Shaping a nanobody against a phage Dps protein

A phenylalanine near the target's N terminus stood out at this site, surrounded by side chains from the nanobody's framework and CDR loops. The target was a Dps DNA-binding ferritin-like protein from an uncultured Caudovirales phage. All structures and binding effects described here were computed, and none were measured.

Target sequence: MVTFTASIEQKADPVMDYVICLLNSVTTAHILHLSSRSYSQHKALEAFYTEIGDHVDDFVEAFQGKYGLLTKYPATADLFAEQDPIAYLEYLKTEVTTLRRADGFPQDSELQNITDEIMQLIDSTLYKLKFLA

Starting nanobody: QVQLVESGGGLVQAGDSLRLSCAASGRLPEIAAMGWFRQAPGKERERVASIRLRSGSTDYADSVKGRFTISRDNAKRTLYLQMNTLKPEDTAVYYCAALDYNDKDYWGQGTQVTVSS

Predicted starting complex, target first:
């Protein structure tokens, strides 16, 4: 009997999924920024997509320096079209929290520290989205 | 843990379309991929289509390419299989499946699809 595990040629990679998820967040937050009917949310989302890419670069470059190059980036990336910026950032927070603990994700303190910076940016953005008018 | 419930199966005629749905609940963030499998009478269960949840990368069995499309809704809680131009050889029990990052499989109970000429 075929199992799902046996039917795939390449194992799921939580590091690649983490990087893809965060890279997608740049475009998704930019779209939410452009779609916003709230000036405060418009500005909070701009700060987020402007800053998140640098944190992703920091993580990937440090990771590759320790473990070698990430390869086999997907030819396409599925953008998660969320209409509610708060719901999207909460989703992203859950993704980061789950992936950083997944089997196969590095537990090096400096890589986890970069992920802490990403979490801090997500949380500060959620604060701005939820409470500032 | 993840719970999967399929719906949308039934009896149709060759050339018809059906859309299968899979309602997923539980610890979805731990899921790396989802897919549809099928088992025809007297045959082994085979992969029909799969999707990697973060990248959106899809893969299809050769026998269904161009006819079937895997997708999911915006909330990522419902997986779909759009089956177009159905043939009698597509007759099978269709299973929704999920794979977590620890290589553990989760399976639905299946939904019957029967295609008559």
């Amino acid at each position: 009997m075929v199992t799902f595990t046996a039917s795939i040629e390449q194992k799921a990679d939580p590091v690649m999924d983490y990087v893809i998820c965060l890279l997608n967040s740049v475009t998704t937050a930019h779209i939410l920024h452009l779609s916003s009917r709230s000036y405060s949310q418009h500005k909070a989302l701009e700060a987020f997509y402007t800053e998140i890419g640098d944190h992703v670069d920091d993580f990937v470059e440090a990771f590759q320096g320790k473990y070698g190059l990430l390869t086999k980036y997907p030819a396409t990336a599925d953008l998660f079209a969320e209409q509610d910026p708060i719901a999207y950032l909460e989703y992203l927070k859950t993704e980061v929290t789950t992936l950083r603990r997944a089997d196969g994700f590095p537990q090096d303190s400096e890589l986890q520290n970069i992920t802490d910076e990403i979490m801090q940016l997500i949380d500060s953005t959620l604060y701005k989205l939820k409470f500032l008018a | 843990q993840v719970q999967l419930v399929e719906s949308g199966g039934g009896l149709v005629q060759a050339g018809d379309s059906l859309r299968l749905s899979c309602a997923a609940s539980g610890r979805l963030p731990e899921i790396a991929a989802m897919g549809w499998f099928r088992q025809a009478p007297g045959k082994e269960r085979e992969r029909v289509a799969s999707i990697r949840l973060r990248s959106g990368s899809t893969d299809y069995a050769d026998s269904v390419k161009g006819r079937f499309t895997i997708s999911r809704d915006n909330a990522k809680r419902t997986l779909y299989l759009q089956m177009n131009t159905l043939k009698p050889e597509d007759t099978a029990v269709y299973y929704c499946a999920a794979l977590d990052y620890n290589d553990k499989d989760y399976w639905g109970q299946g939904t019957q699809v029967t295609v008559s000429s």

Numbering ran sequentially along each chain, not by an antibody scheme. Each design made one or more swaps in the incumbent, the best nanobody up to that point.

1. In the variant with Y to K at position 101, predicted binding was far weaker than in the incumbent. This CDR3 tyrosine had rested against target A12, P14, D17, L99 and A102 and hydrogen-bonded to D17. With lysine, the nanobody could not be placed reliably, suggesting that a positive charge near D17 was no substitute for the phenol ring.

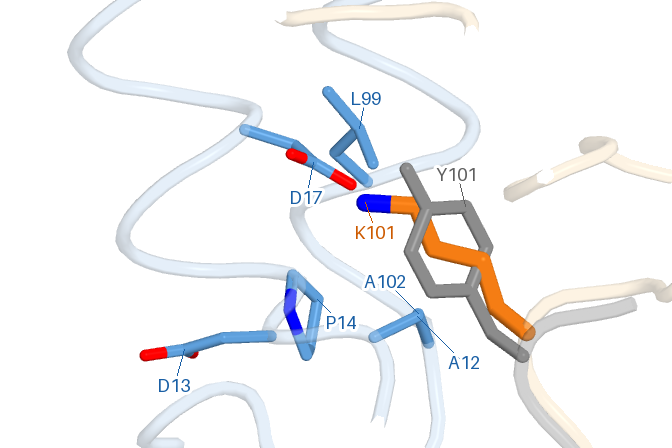
Y to K at position 101, overlaid on the earlier pose near target P14 and D17, with the old side chain gray, the new orange and target residues blue. Only one of the repeated predictions is pictured each time, with dashes for its possible hydrogen bonds; the text follows the consensus of the predictions, so the two can differ.

2. Relative to the incumbent, P to Q at position 29 with A to K at position 32 was predicted to bind far worse. In CDR1, P29 had leaned on target helix residues T94 and T98, while A32 grazed target A12. No dependable complex emerged, so neither longer side chain could be singled out.

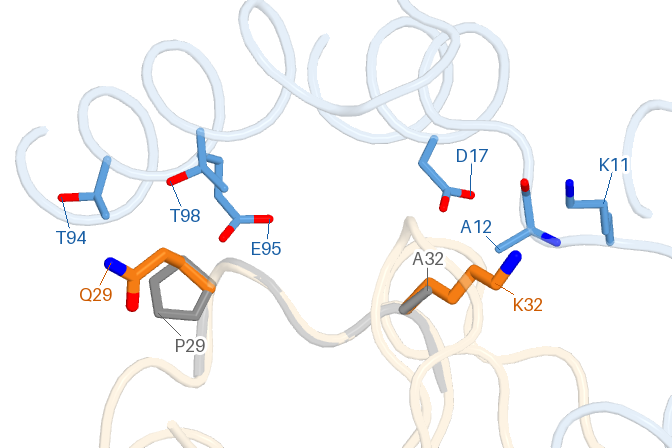
P to Q at position 29 and A to K at position 32, overlaid near target A12, T94 and T98.

3. Swapped into the incumbent, A to I at position 98, D to Y at position 103 and D to F at position 105 severely impaired modelled binding. In CDR3, A98 had brushed target F4, D103 had formed a salt bridge with target K11, and D105 had hydrogen-bonded to the backbone of target F4 and T5. The binding mode became uncertain, perhaps because aromatic rings could not replace those carboxylates.

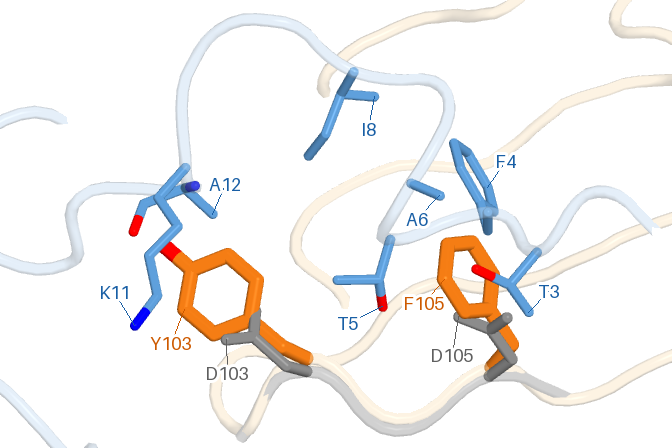
D to Y at position 103 and D to F at position 105, overlaid near target F4, T5 and K11.

4. For P to S at position 29 with M to V at position 34, the computed verdict was unfavorable. Serine only skimmed target T94, E95 and T98, although binder E30 gained contact with T98. Position 34 stayed marginal to target F4. Lost proline packing was one plausible cause, but valine could also have altered the loop's support.

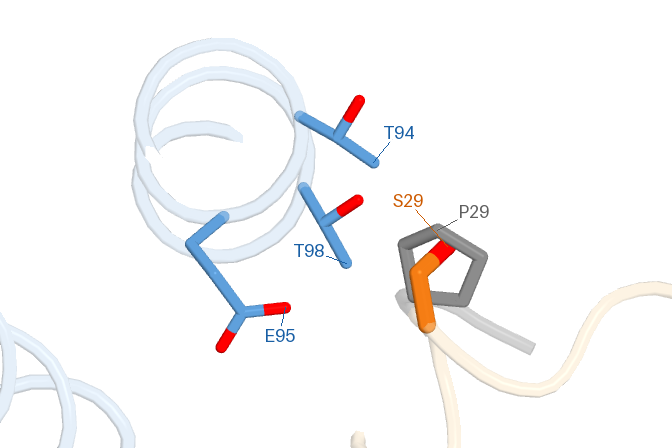
P to S at position 29, beside target T94, E95 and T98.

5. S to T at position 55 with D to L at position 105 came out far weaker than the incumbent in prediction. S55 in CDR2 had touched target P74, and the new design had no trustworthy placement. Leucine's side chain could not accept the hydrogen bonds that D105 had received from the target backbone, making it the likelier culprit.

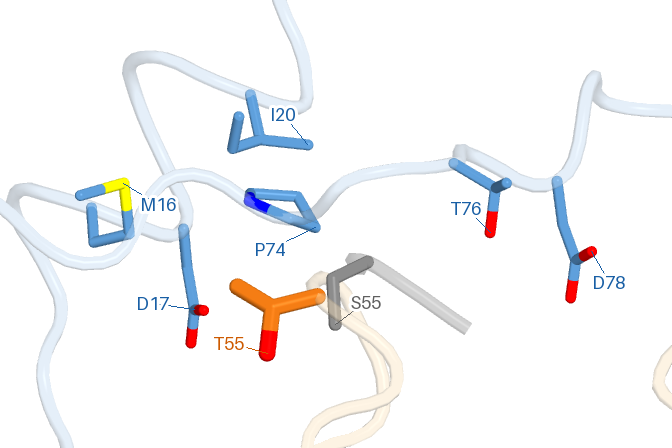
S to T at position 55, beside target M16, I20 and P74.

6. With A to V at position 32 and S to R at position 55, the expected bond with the target was weaker than in the incumbent. The original small residues had sat by target A12 and P74, respectively. The variant's orientation was unresolved, so contacts could not explain the loss.

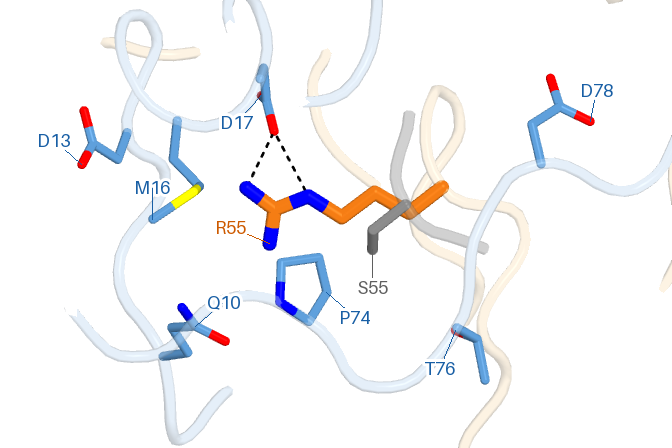
S to R at position 55, beside target M16, D17 and P74.

7. Relative to the incumbent, P to A at position 29, S to L at position 55 and D to N at position 103 were together predicted to bind better. Binder L55 reached target M16 as well as P74, while A29 held only T98. Binder N103 kept its backbone hydrogen bond to target T5 without the K11 salt bridge, and R52 lost its bond to target Q10. Added hydrophobic contact may have outweighed these losses. All three swaps were carried forward.

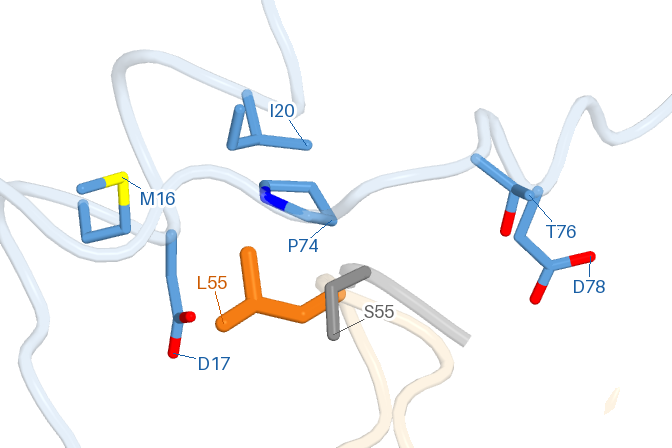
S to L at position 55, beside target M16, I20 and P74.

8. Introduced together, A to H at position 29, Y to Q at position 101 and N to S at position 103 sharply reduced predicted binding. The replaced residues had met target T98, the patch around P14, and T5, respectively. No convincing arrangement remained. Removing the tyrosine could have sufficed, judging from design 1.

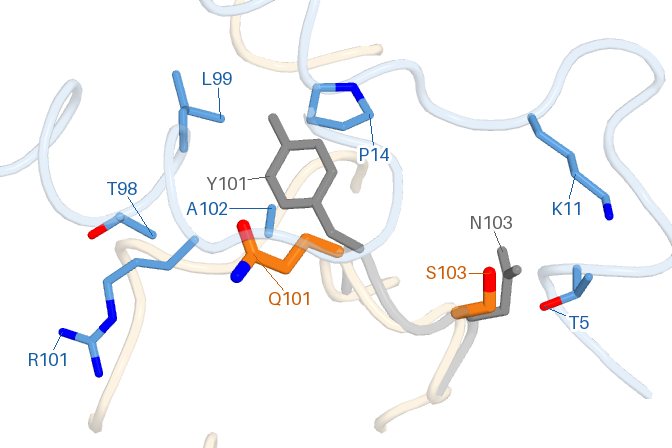
Y to Q at position 101 and N to S at position 103, overlaid near target T5, K11 and P14.

9. For S to D at position 50 with A to L at position 97, the modelled verdict was unfavorable. Both positions still pressed against target F4, but binder L99 and N103 lost their hold on target T5. A bulkier residue at the base of CDR3 may have nudged the loop away.

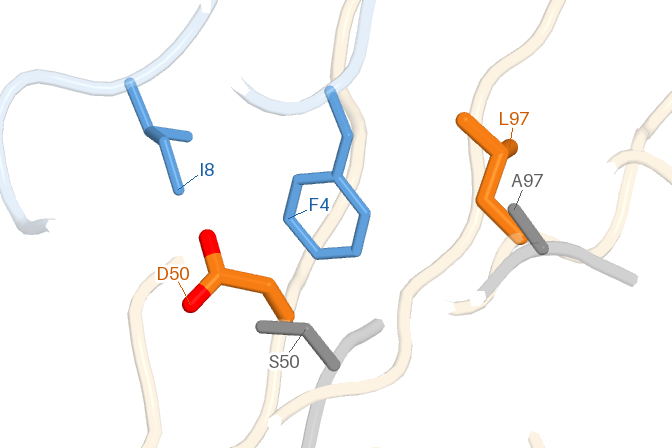
S to D at position 50 and A to L at position 97, beside target F4 and I8.

10. R to L at position 52 was stronger than the incumbent in predicted binding. This CDR2 arginine had been forming a salt bridge with target D17, whereas leucine lay against target K11 and A12. Nonpolar packing apparently suited the spot better, even though binder D59 came near the like-charged target E9 and binder Y101 lost contact with A12. This design became the incumbent.

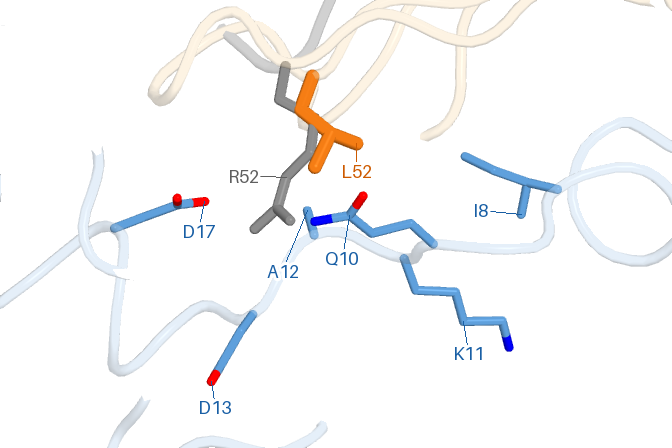
R to L at position 52, beside target K11, A12 and D17.

11. In the variant with E to T at position 30 and S to T at position 50, computed binding was about as strong as in the incumbent. Position 30 still grazed target T98 and position 50 still met target F4, though binder L55 slipped off target M16. Neither swap was kept.

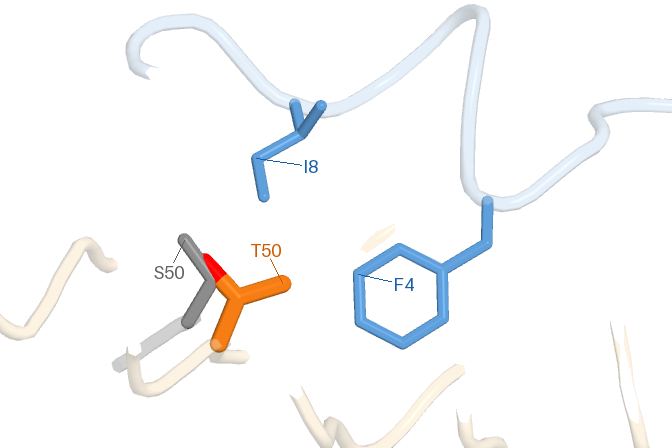
S to T at position 50, beside target F4 and I8.

12. Compared with the incumbent, A to S at position 33, S to R at position 50 and D to Y at position 105 were expected to bind far worse. The nanobody shifted, and all three positions, along with framework F37, lost their packing against target F4. Binder R50 instead hydrogen-bonded to target Q10, which Y105 merely brushed. The larger side chains probably disrupted the cradle around F4, and the bond from D105 to its backbone was gone.

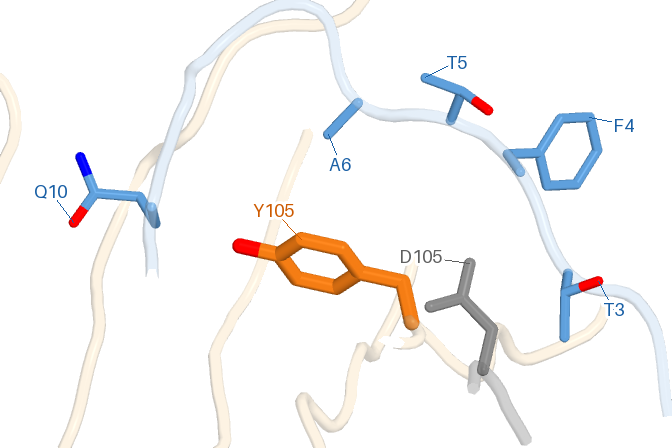
D to Y at position 105, with target F4, T5 and Q10.

13. Swapped into the incumbent, Y to F at position 101 greatly impaired predicted binding. Phenylalanine lacked only the hydroxyl, yet it made no lasting target contact, losing both the hydrogen bond to target D17 and the packing against target P14, L99 and A102. This single swap suggested that the hydroxyl held the ring in place.

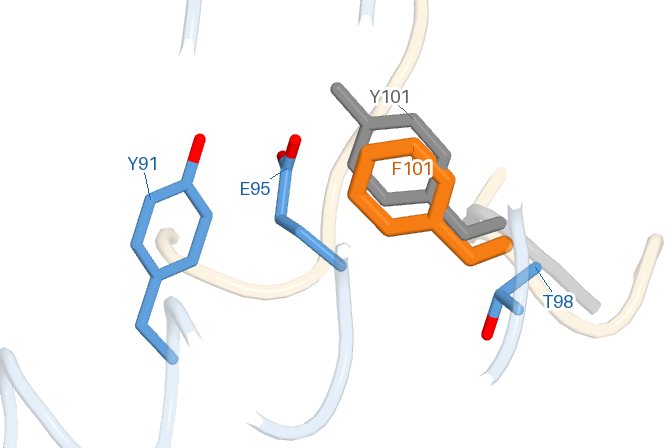
Y to F at position 101, with the old binder overlaid on the new pose near target Y91, E95 and T98.

14. For S to D at position 50 with S to I at position 57, the predicted verdict was favorable. In CDR2, D50 touched target I8 as well as F4, while I57 stayed peripheral to target Q10. Binder R47 traded a hydrogen bond to target S7 for a salt bridge with E9, R45 bonded to the backbone of target V2, and binder L99 reached I8. The gain seemed spread across the interface, and both swaps were kept. This also cast suspicion on L97 in design 9.

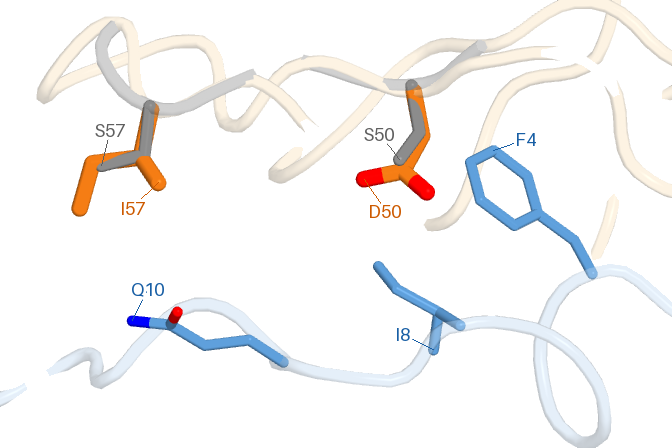
S to D at position 50 and S to I at position 57, beside target F4, I8 and Q10.

15. A to D at position 98 was far weaker than the incumbent in modelled binding. The alanine had hardly reached target F4, yet aspartate left no credible complex. So slight a contact did not explain the result, though a charge here may have disturbed the shape of CDR3.

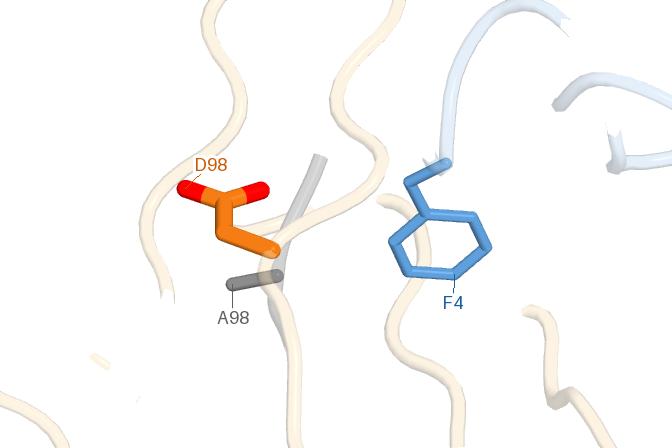
A to D at position 98, overlaid on the earlier pose near target F4.

Design 14 was the best overall and was predicted to bind far better than the start. It carried A29, D50, L52, L55, I57 and N103.

Final nanobody: QVQLVESGGGLVQAGDSLRLSCAASGRLAEIAAMGWFRQAPGKERERVADILLRLGITDYADSVKGRFTISRDNAKRTLYLQMNTLKPEDTAVYYCAALDYNNKDYWGQGTQVTVSS

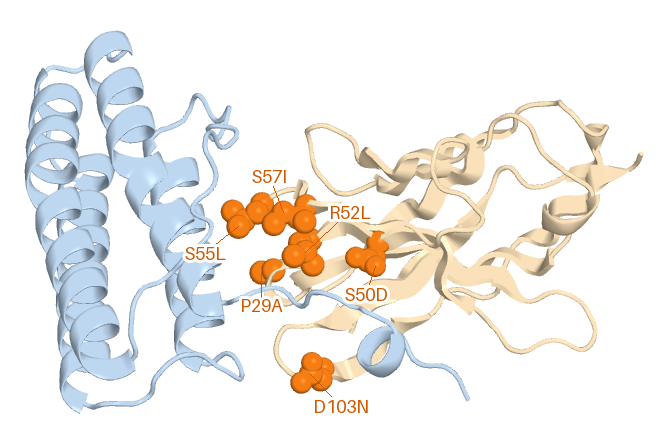
The final complex, with the target pale blue, the binder pale orange and side chains differing from the start as orange spheres.

The predictions favored a binder that cradled target F4 with aromatic F37 and W107, small A97, aliphatic L99 and a compact residue such as D50. They favored aspartate at binder position 105, bonding to the backbone of target F4 and T5, with N103 also holding T5. The clearest preference was for tyrosine at binder position 101, with its ring against target P14, L99 and A102 and its hydroxyl available to D17. In CDR2, leucine was favored at position 52, against target K11 and A12, and probably at 55, against target I20 and P74. Binder R47 and R54 supplied salt bridges to target E9 and E95.

The predictions disfavored replacing Y101, even with phenylalanine, and putting aspartate at binder position 98. Less certainly, because those swaps came in groups, they also disfavored leucine or aromatics at 105 and added bulk at 32 or 97.